# Tuning an antibody Fv against a HicB-like antitoxin

The target is a HicB-like antitoxin domain-containing protein from Chloroflexota: MGSVVAKRELVQRFEVVFEPDEDGGFHVYVPVLKGCHSWGATRAEARNQIREAIELWLETAREQGIPIPDRETVEVSSA

The starting Fv, numbered sequentially along each chain: VH: EVKLHQSGAELVNPGASVKISCKAPGYNISGRLIEWVKQRPGHGLEWIGEIFAELGYTNYNEKFKDKATFTADTSSNTAYMQLSSLTSDDSAVYYCAKRFRFYWGQGTTVTVSS VL: DIELTQSPSSMYASLGERVTITCKASQDIRNKLNWFQQKPGKSPKTLIYHANRLMDGVPSRFSGSGSGQDYSLIISSLEFEDMGIYYCLQLLYYPLTFGGGTKLELK

Predicted structure:
């Protein structure tokens, strides 16, 4: 039988969208992660809250076998 | 601050469908996370699901996935919940609300006649 | 599903009394808890969000406390207009779930 594979560390990046909430604070969400939304009274708080939401979303997706959309950044030259 | 406005009371026959509207003057409702909630006397509050129409996102409570359908119309800035195959168990007050702090609509009473 | 257990299910209290209503979650919900008031024939009105933050326009006699699994709504000095049903809502885990309510009546 084979050996147990050592743990891996992974840093992932996700684009998030911040929108001012008309009732105060910021609504923040992750377009590629459907249902991953959060809110904070300040931009800094909203950033911290969406980080937590992403972590929970990824944990839930792993448990349920939900794939993350494949994505990459494409640079476009304007000059 | 800006209130969600829902369509009026409905009296409907068993087996029919009903479509409840939820409108928010002053902001783009499709760009917000809108919740739908059911309340029956003696049964408390039940989360039906939510919509974020800008991204084509809906999420239904498993209990309601065959009962409720969420849509939104950008031209009228209105979110909708359609309830199908109505039975007496569907008689309730239905609310829309804007997440996260939950700004509630005034409610829509649906009565399914016998 | 996250179960929210409110206590008491109903209570009588006198004007000026300090009232405490509790909401216990079946697991840690990290302060993602709102409190709502509902008066007969009316829609719910949010009082507290993020466990302890007061909505604008809500009287300062209302406050929220707690963390983890254990949360409380406190009315420091009961007024006649505070009668109604109080609900908690957790919004960390799907499906979103509500407590069963606490009916508050004047003694």

Every structure and outcome here is a computer prediction, not a laboratory measurement.

## VH Y57Q, K98H and F100Q

What do two glutamines and a histidine do? The design ranks lower than the start. VH K98 forms salt bridges with the target's acidic D21, E22 and D23, whereas histidine only grazes D21. VH F100 rests against target H37, S38 and W39, but glutamine keeps only W39. VH Q57 gains a hydrogen bond to target P31's backbone, apparently too little compensation.

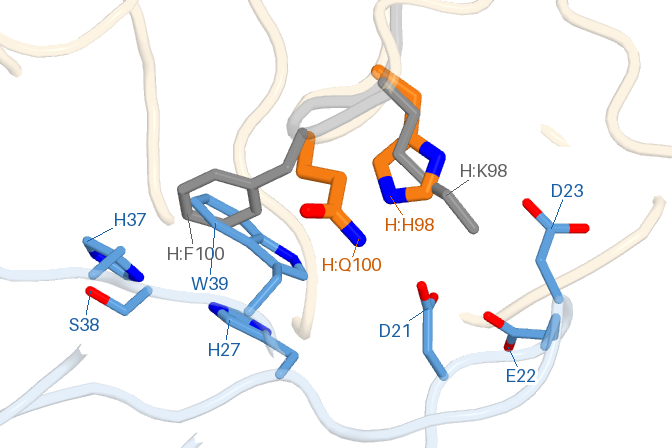
VH F100Q and K98H, old side chains gray and new ones orange, with target D21–D23 and H37–W39 in blue. In every panel, a dashed line is a polar contact in that particular model; the discussion ignores those that don't recur across predictions.

## VH L55F, VL R30N and K32R

How does this trio fare? Predicted affinity falls sharply. At VH 55, phenylalanine keeps target Y29 but loses leucine's contact with P31 and backbone hydrogen bond to K34, perhaps because the ring fits poorly. VL R32 preserves lysine's bonds to target Q49 and E52, and VL N30 adds one to E52.

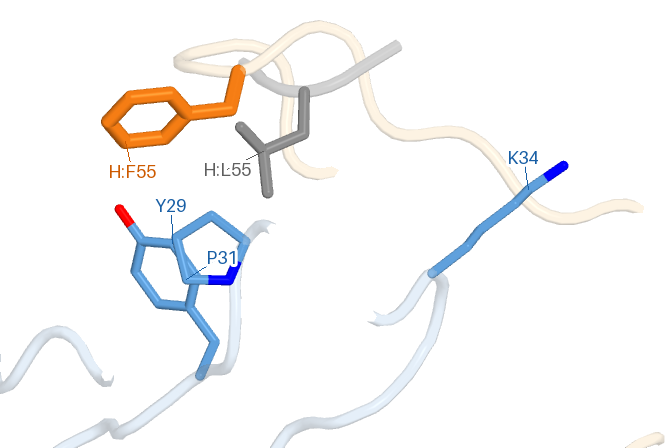
VH L55F beside target Y29, P31 and K34.

## VH L55I, Y57K and K98R

Do two conservative swaps and a new lysine matter? They come out far behind in the prediction. The original residues engage target Y29, K34 and the acidic D21–D23 patch, but the variant cannot be placed reliably, so contacts cannot explain the drop.

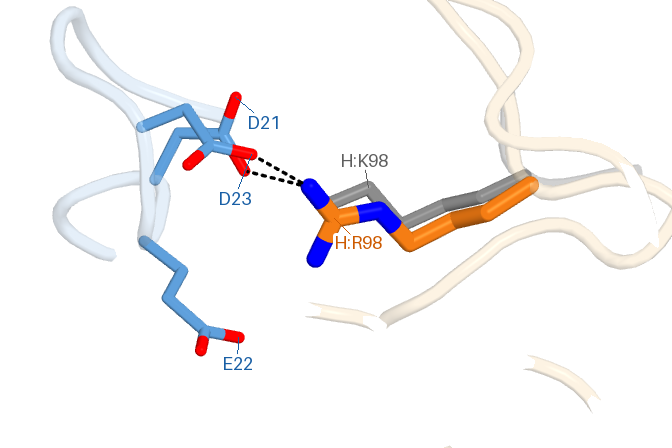
VH K98R with target D21, E22 and D23.

## VH R32Y and Y103R, VL Y49R

What if arginines and tyrosines trade roles? This is predicted to diminish binding greatly. Tyrosine cannot reproduce VH R32's salt bridges to target E19 and E22, and the rings touching target D23 and W39 are gone. The new pose is too uncertain to interpret.

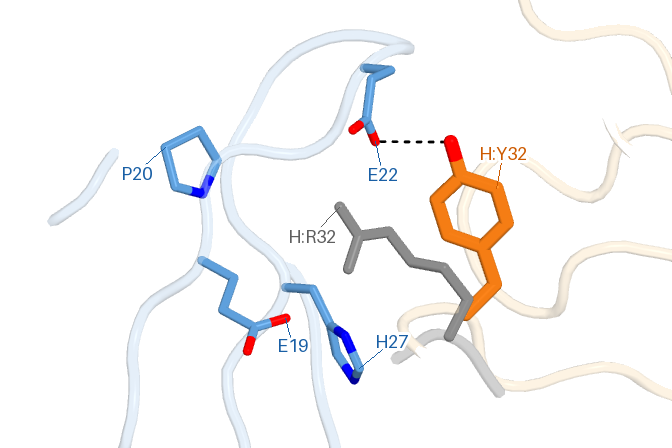
VH R32Y with target E19, P20, E22 and H27.

## VH R32K, L33I and K98Y

Where do these heavy-chain substitutions land? They rank lower, leaving the start as the working design. VH K32 pairs with target D21 and E22 instead of E19 and E22, and VH I33 touches target H27 as well as H37. VH Y98, however, loses all of lysine's salt bridges, the likeliest cost.

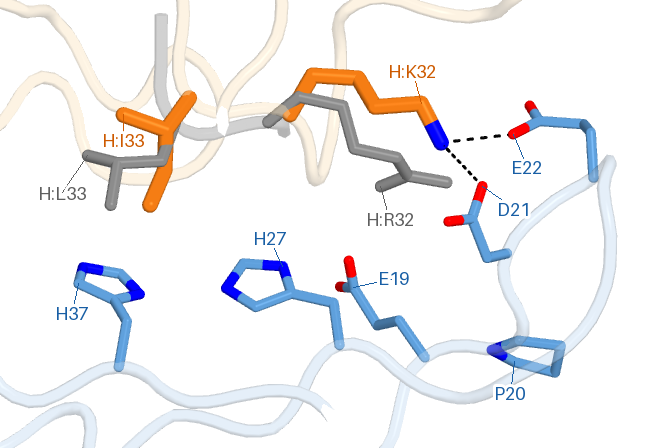
VH R32K and L33I near target E19, D21, E22, H27 and H37.

## VH S30A and L55E, VL K32H

What about alanine, glutamate and histidine? Predicted affinity rises, and all three enter the working design. VH E55 gives up target P31 but still lies against Y29 and adds a salt bridge to K34, a plausible source of the gain. VL H32 drops target Q49 and hydrogen-bonds to E52, whose salt bridge passes to VL R30. VH 30 makes no lasting contact either way.

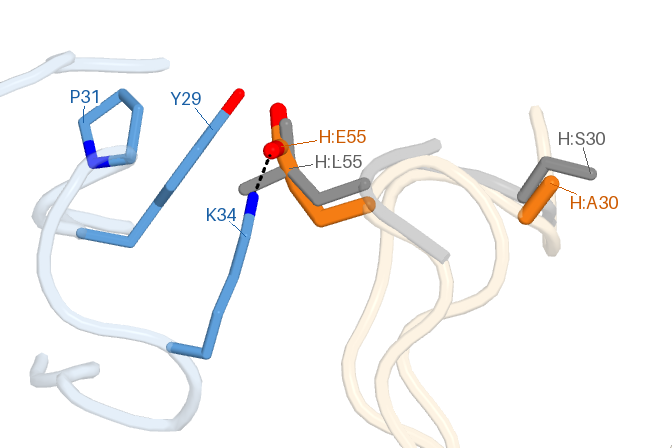
VH L55E and S30A, with target Y29, P31 and K34.

## VH R101G, VL H50N and Y93I

How do three smaller side chains perform? They are expected to reduce affinity. VH R101 hydrogen-bonds to the target backbone at D23 and G24 and leans on W39, while glycine merely brushes D23. VL I93 loses tyrosine's contact with target L56, and VL 50 stays peripheral.

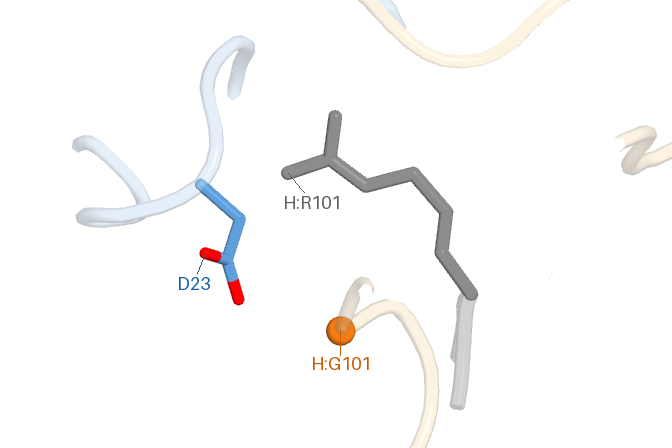
VH R101G near target D23, with the old binder overlaid on the new pose.

## VH F100L and R101Y, VL R53K

What happens when a CDR-H3 ring moves along by one position? This set ranks much lower. VH L100 keeps target W39 and reaches D21, but abandons H27, H37 and S38. VH Y101 loses target W39 and brings no positive charge to the acidic patch. VL K53 preserves the salt bridge to target E45, so suspicion falls on the VH pair.

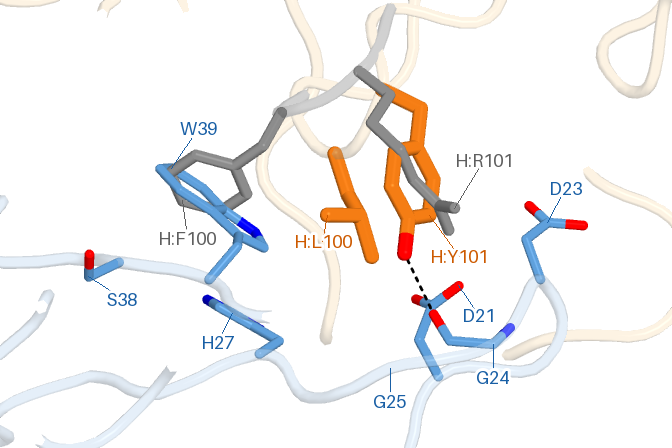
VH R101Y and F100L among target D21, D23, G24, H27 and W39.

## VH Y27G and F100L, VL R53G

And leucine alongside two glycines? Predicted affinity falls steeply. This time VH L100 loses only target H27. The glycines remove most of VH Y27's contact with target E22 and all of VL R53's salt bridge to target E45, so leucine cannot be singled out.

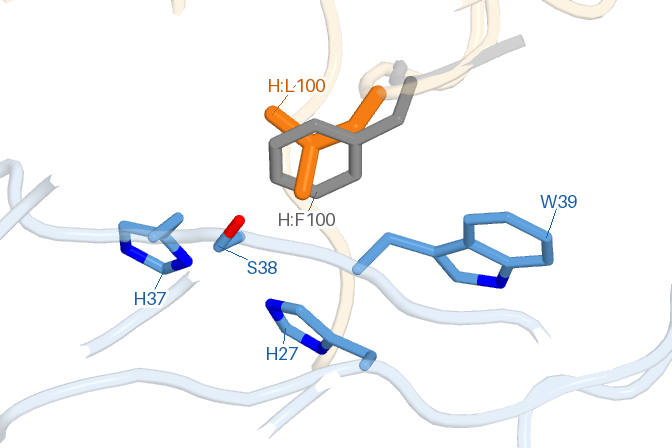
VH F100L against target H27, H37, S38 and W39.

## VH G31V and E54K, VL Y94F

What does a step with a charge reversal bring? It is predicted to boost binding, and all three substitutions are carried forward. VH E54 sits near target E19, acid against acid. Lysine turns that repulsion into a salt bridge, probably the main benefit, although VH R32 lets go of E19. The backbone of VH V31 also bonds to target H27, while VL F94 sheds a marginal contact with target G35.

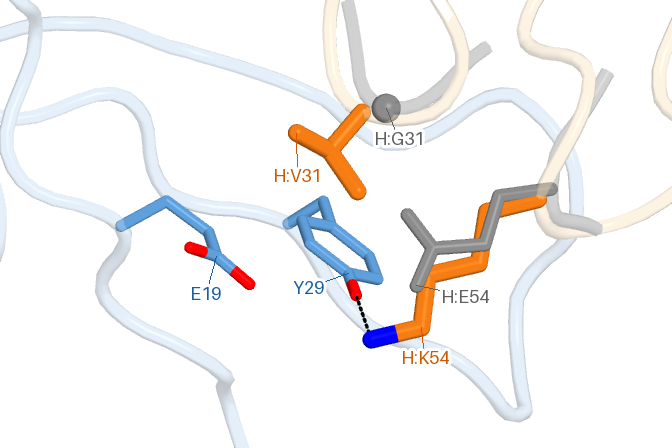
VH E54K and G31V with target E19 and Y29.

## VH G56D, VL N31K and L91M

Do two new charges and a methionine register? The prediction is essentially unchanged, and the working design stays put. None of these positions holds a stable contact before or after, which likely explains the indifference.

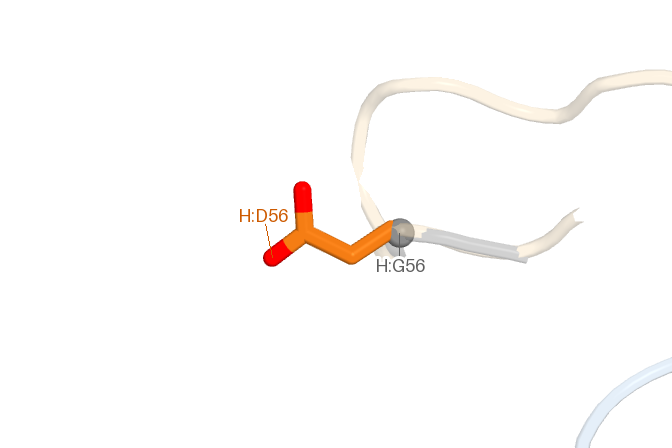
VH G56D, with no target residue near enough to draw.

## VH V31S and R101K, VL H32K

How do a serine and two lysines compare? They rank about level and are not kept. VH K101 loses arginine's links to target D21 and G24 but retains D23 and W39, suggesting that another long, positive side chain can serve. VH S31 loses the bond to target H27, VL K32 switches from target E52 to Q49, and VH R32 regains target E19.

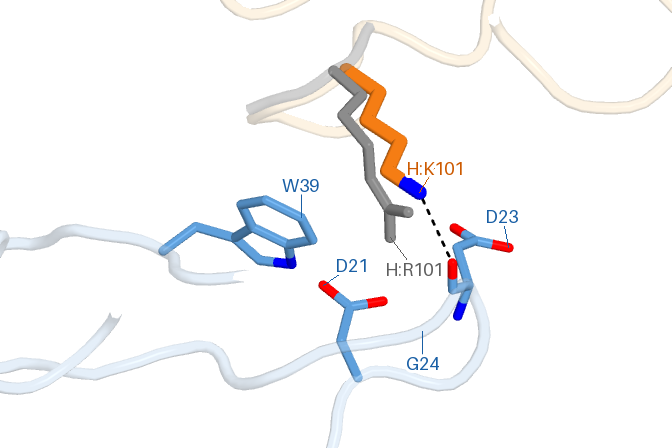
VH R101K beside target D21, D23, G24 and W39.

## VH F52H and R101N, VL L92M

What follows from histidine, asparagine and methionine? The design comes out behind in the prediction. Short and neutral, VH N101 only skims target D23, forfeiting arginine's network. VH H52 keeps target Y29 and H37 but loses H27, and VL M92 shifts from target L56 to E52. VH E55's salt bridge to target K34 also breaks.

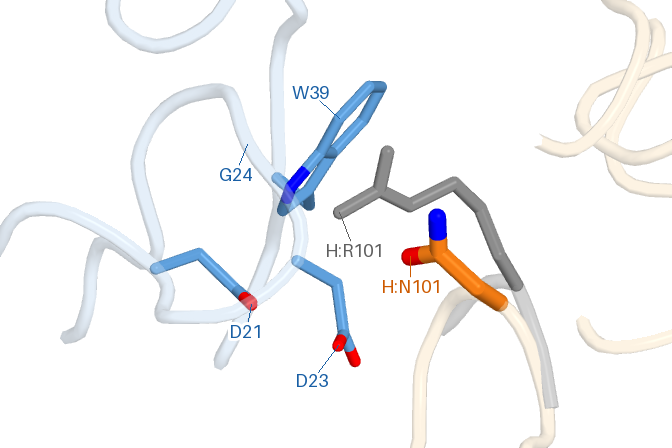
VH R101N with target D21, D23, G24 and W39.

## VH Y57M, VL R30K and R53H

What if a tyrosine and two arginines are replaced? Predicted affinity falls. The salt bridges from VL R30 and R53 to the target's helical E52 and E45 both vanish, even though lysine keeps its charge. VH M57 retains tyrosine's contact with target G35 but not K34.

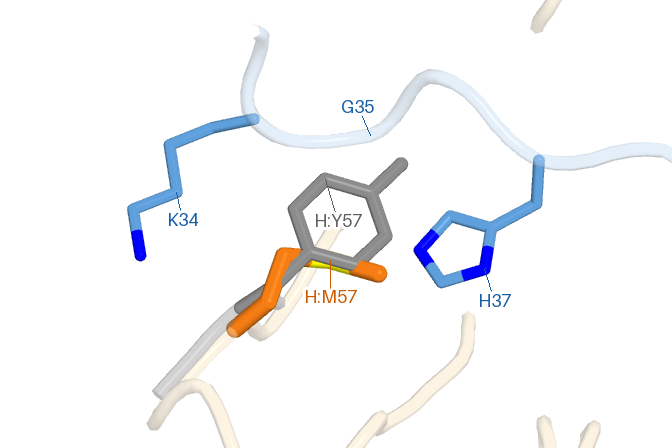
VH Y57M near target K34, G35 and H37.

## VH Y27N, L33S and E55Q

How do three neutral, polar residues fare? They rank lower. VH Q55 gains hydrogen bonds to the target backbone at V30, L33 and G35 but gives up the K34 salt bridge. VH S33 nearly loses target H37, and VH N27 keeps target E22 but not D23. The new bonds apparently fail to cover those losses.

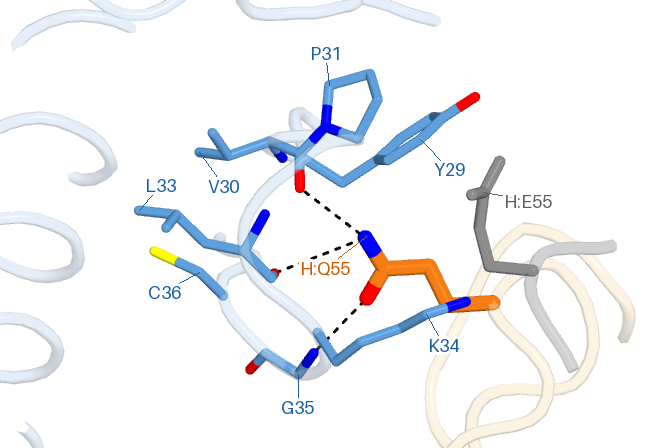
VH E55Q among target Y29, V30, L33, K34 and G35.

## What this target wants

The best design combines VH S30A, G31V, E54K and L55E with VL K32H and Y94F. It ranks far higher than the start, with a confidently predicted interface: VH: EVKLHQSGAELVNPGASVKISCKAPGYNIAVRLIEWVKQRPGHGLEWIGEIFAKEGYTNYNEKFKDKATFTADTSSNTAYMQLSSLTSDDSAVYYCAKRFRFYWGQGTTVTVSS VL: DIELTQSPSSMYASLGERVTITCKASQDIRNHLNWFQQKPGKSPKTLIYHANRLMDGVPSRFSGSGSGQDYSLIISSLEFEDMGIYYCLQLLYFPLTFGGGTKLELK

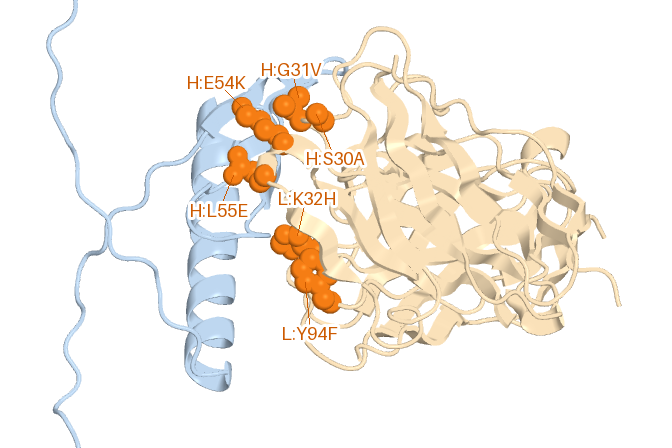
The final complex, target pale blue and binder pale orange, with changed side chains as orange spheres.

Every step changes several residues, so individual roles remain inferences. Above all, the predictions favor matching charges. VH R32, K98 and R101 meet the target's D21–D23 patch, VH K54 faces target E19, and VL R30 and R53 pair with target E52 and E45. Opposite the target's basic K34, the preference flips to glutamate at VH 55.

They also favor aromatic and hydrophobic packing: VH L33, F52 and F100 and VL Y49 across target H27, Y29, H37 and W39, and VL L92 and Y93 on target L56. VH Y27 and Y57 cover target E22 and K34, respectively.

The models argue against an acid beside target E19, shrinking those packing residues, or neutralizing VH 98 or 101. Charge alone is no guarantee: lysine appears tolerated at VH 101, but every set that replaces VH K98 or VL R53 ranks lower, even when the positive charge is kept.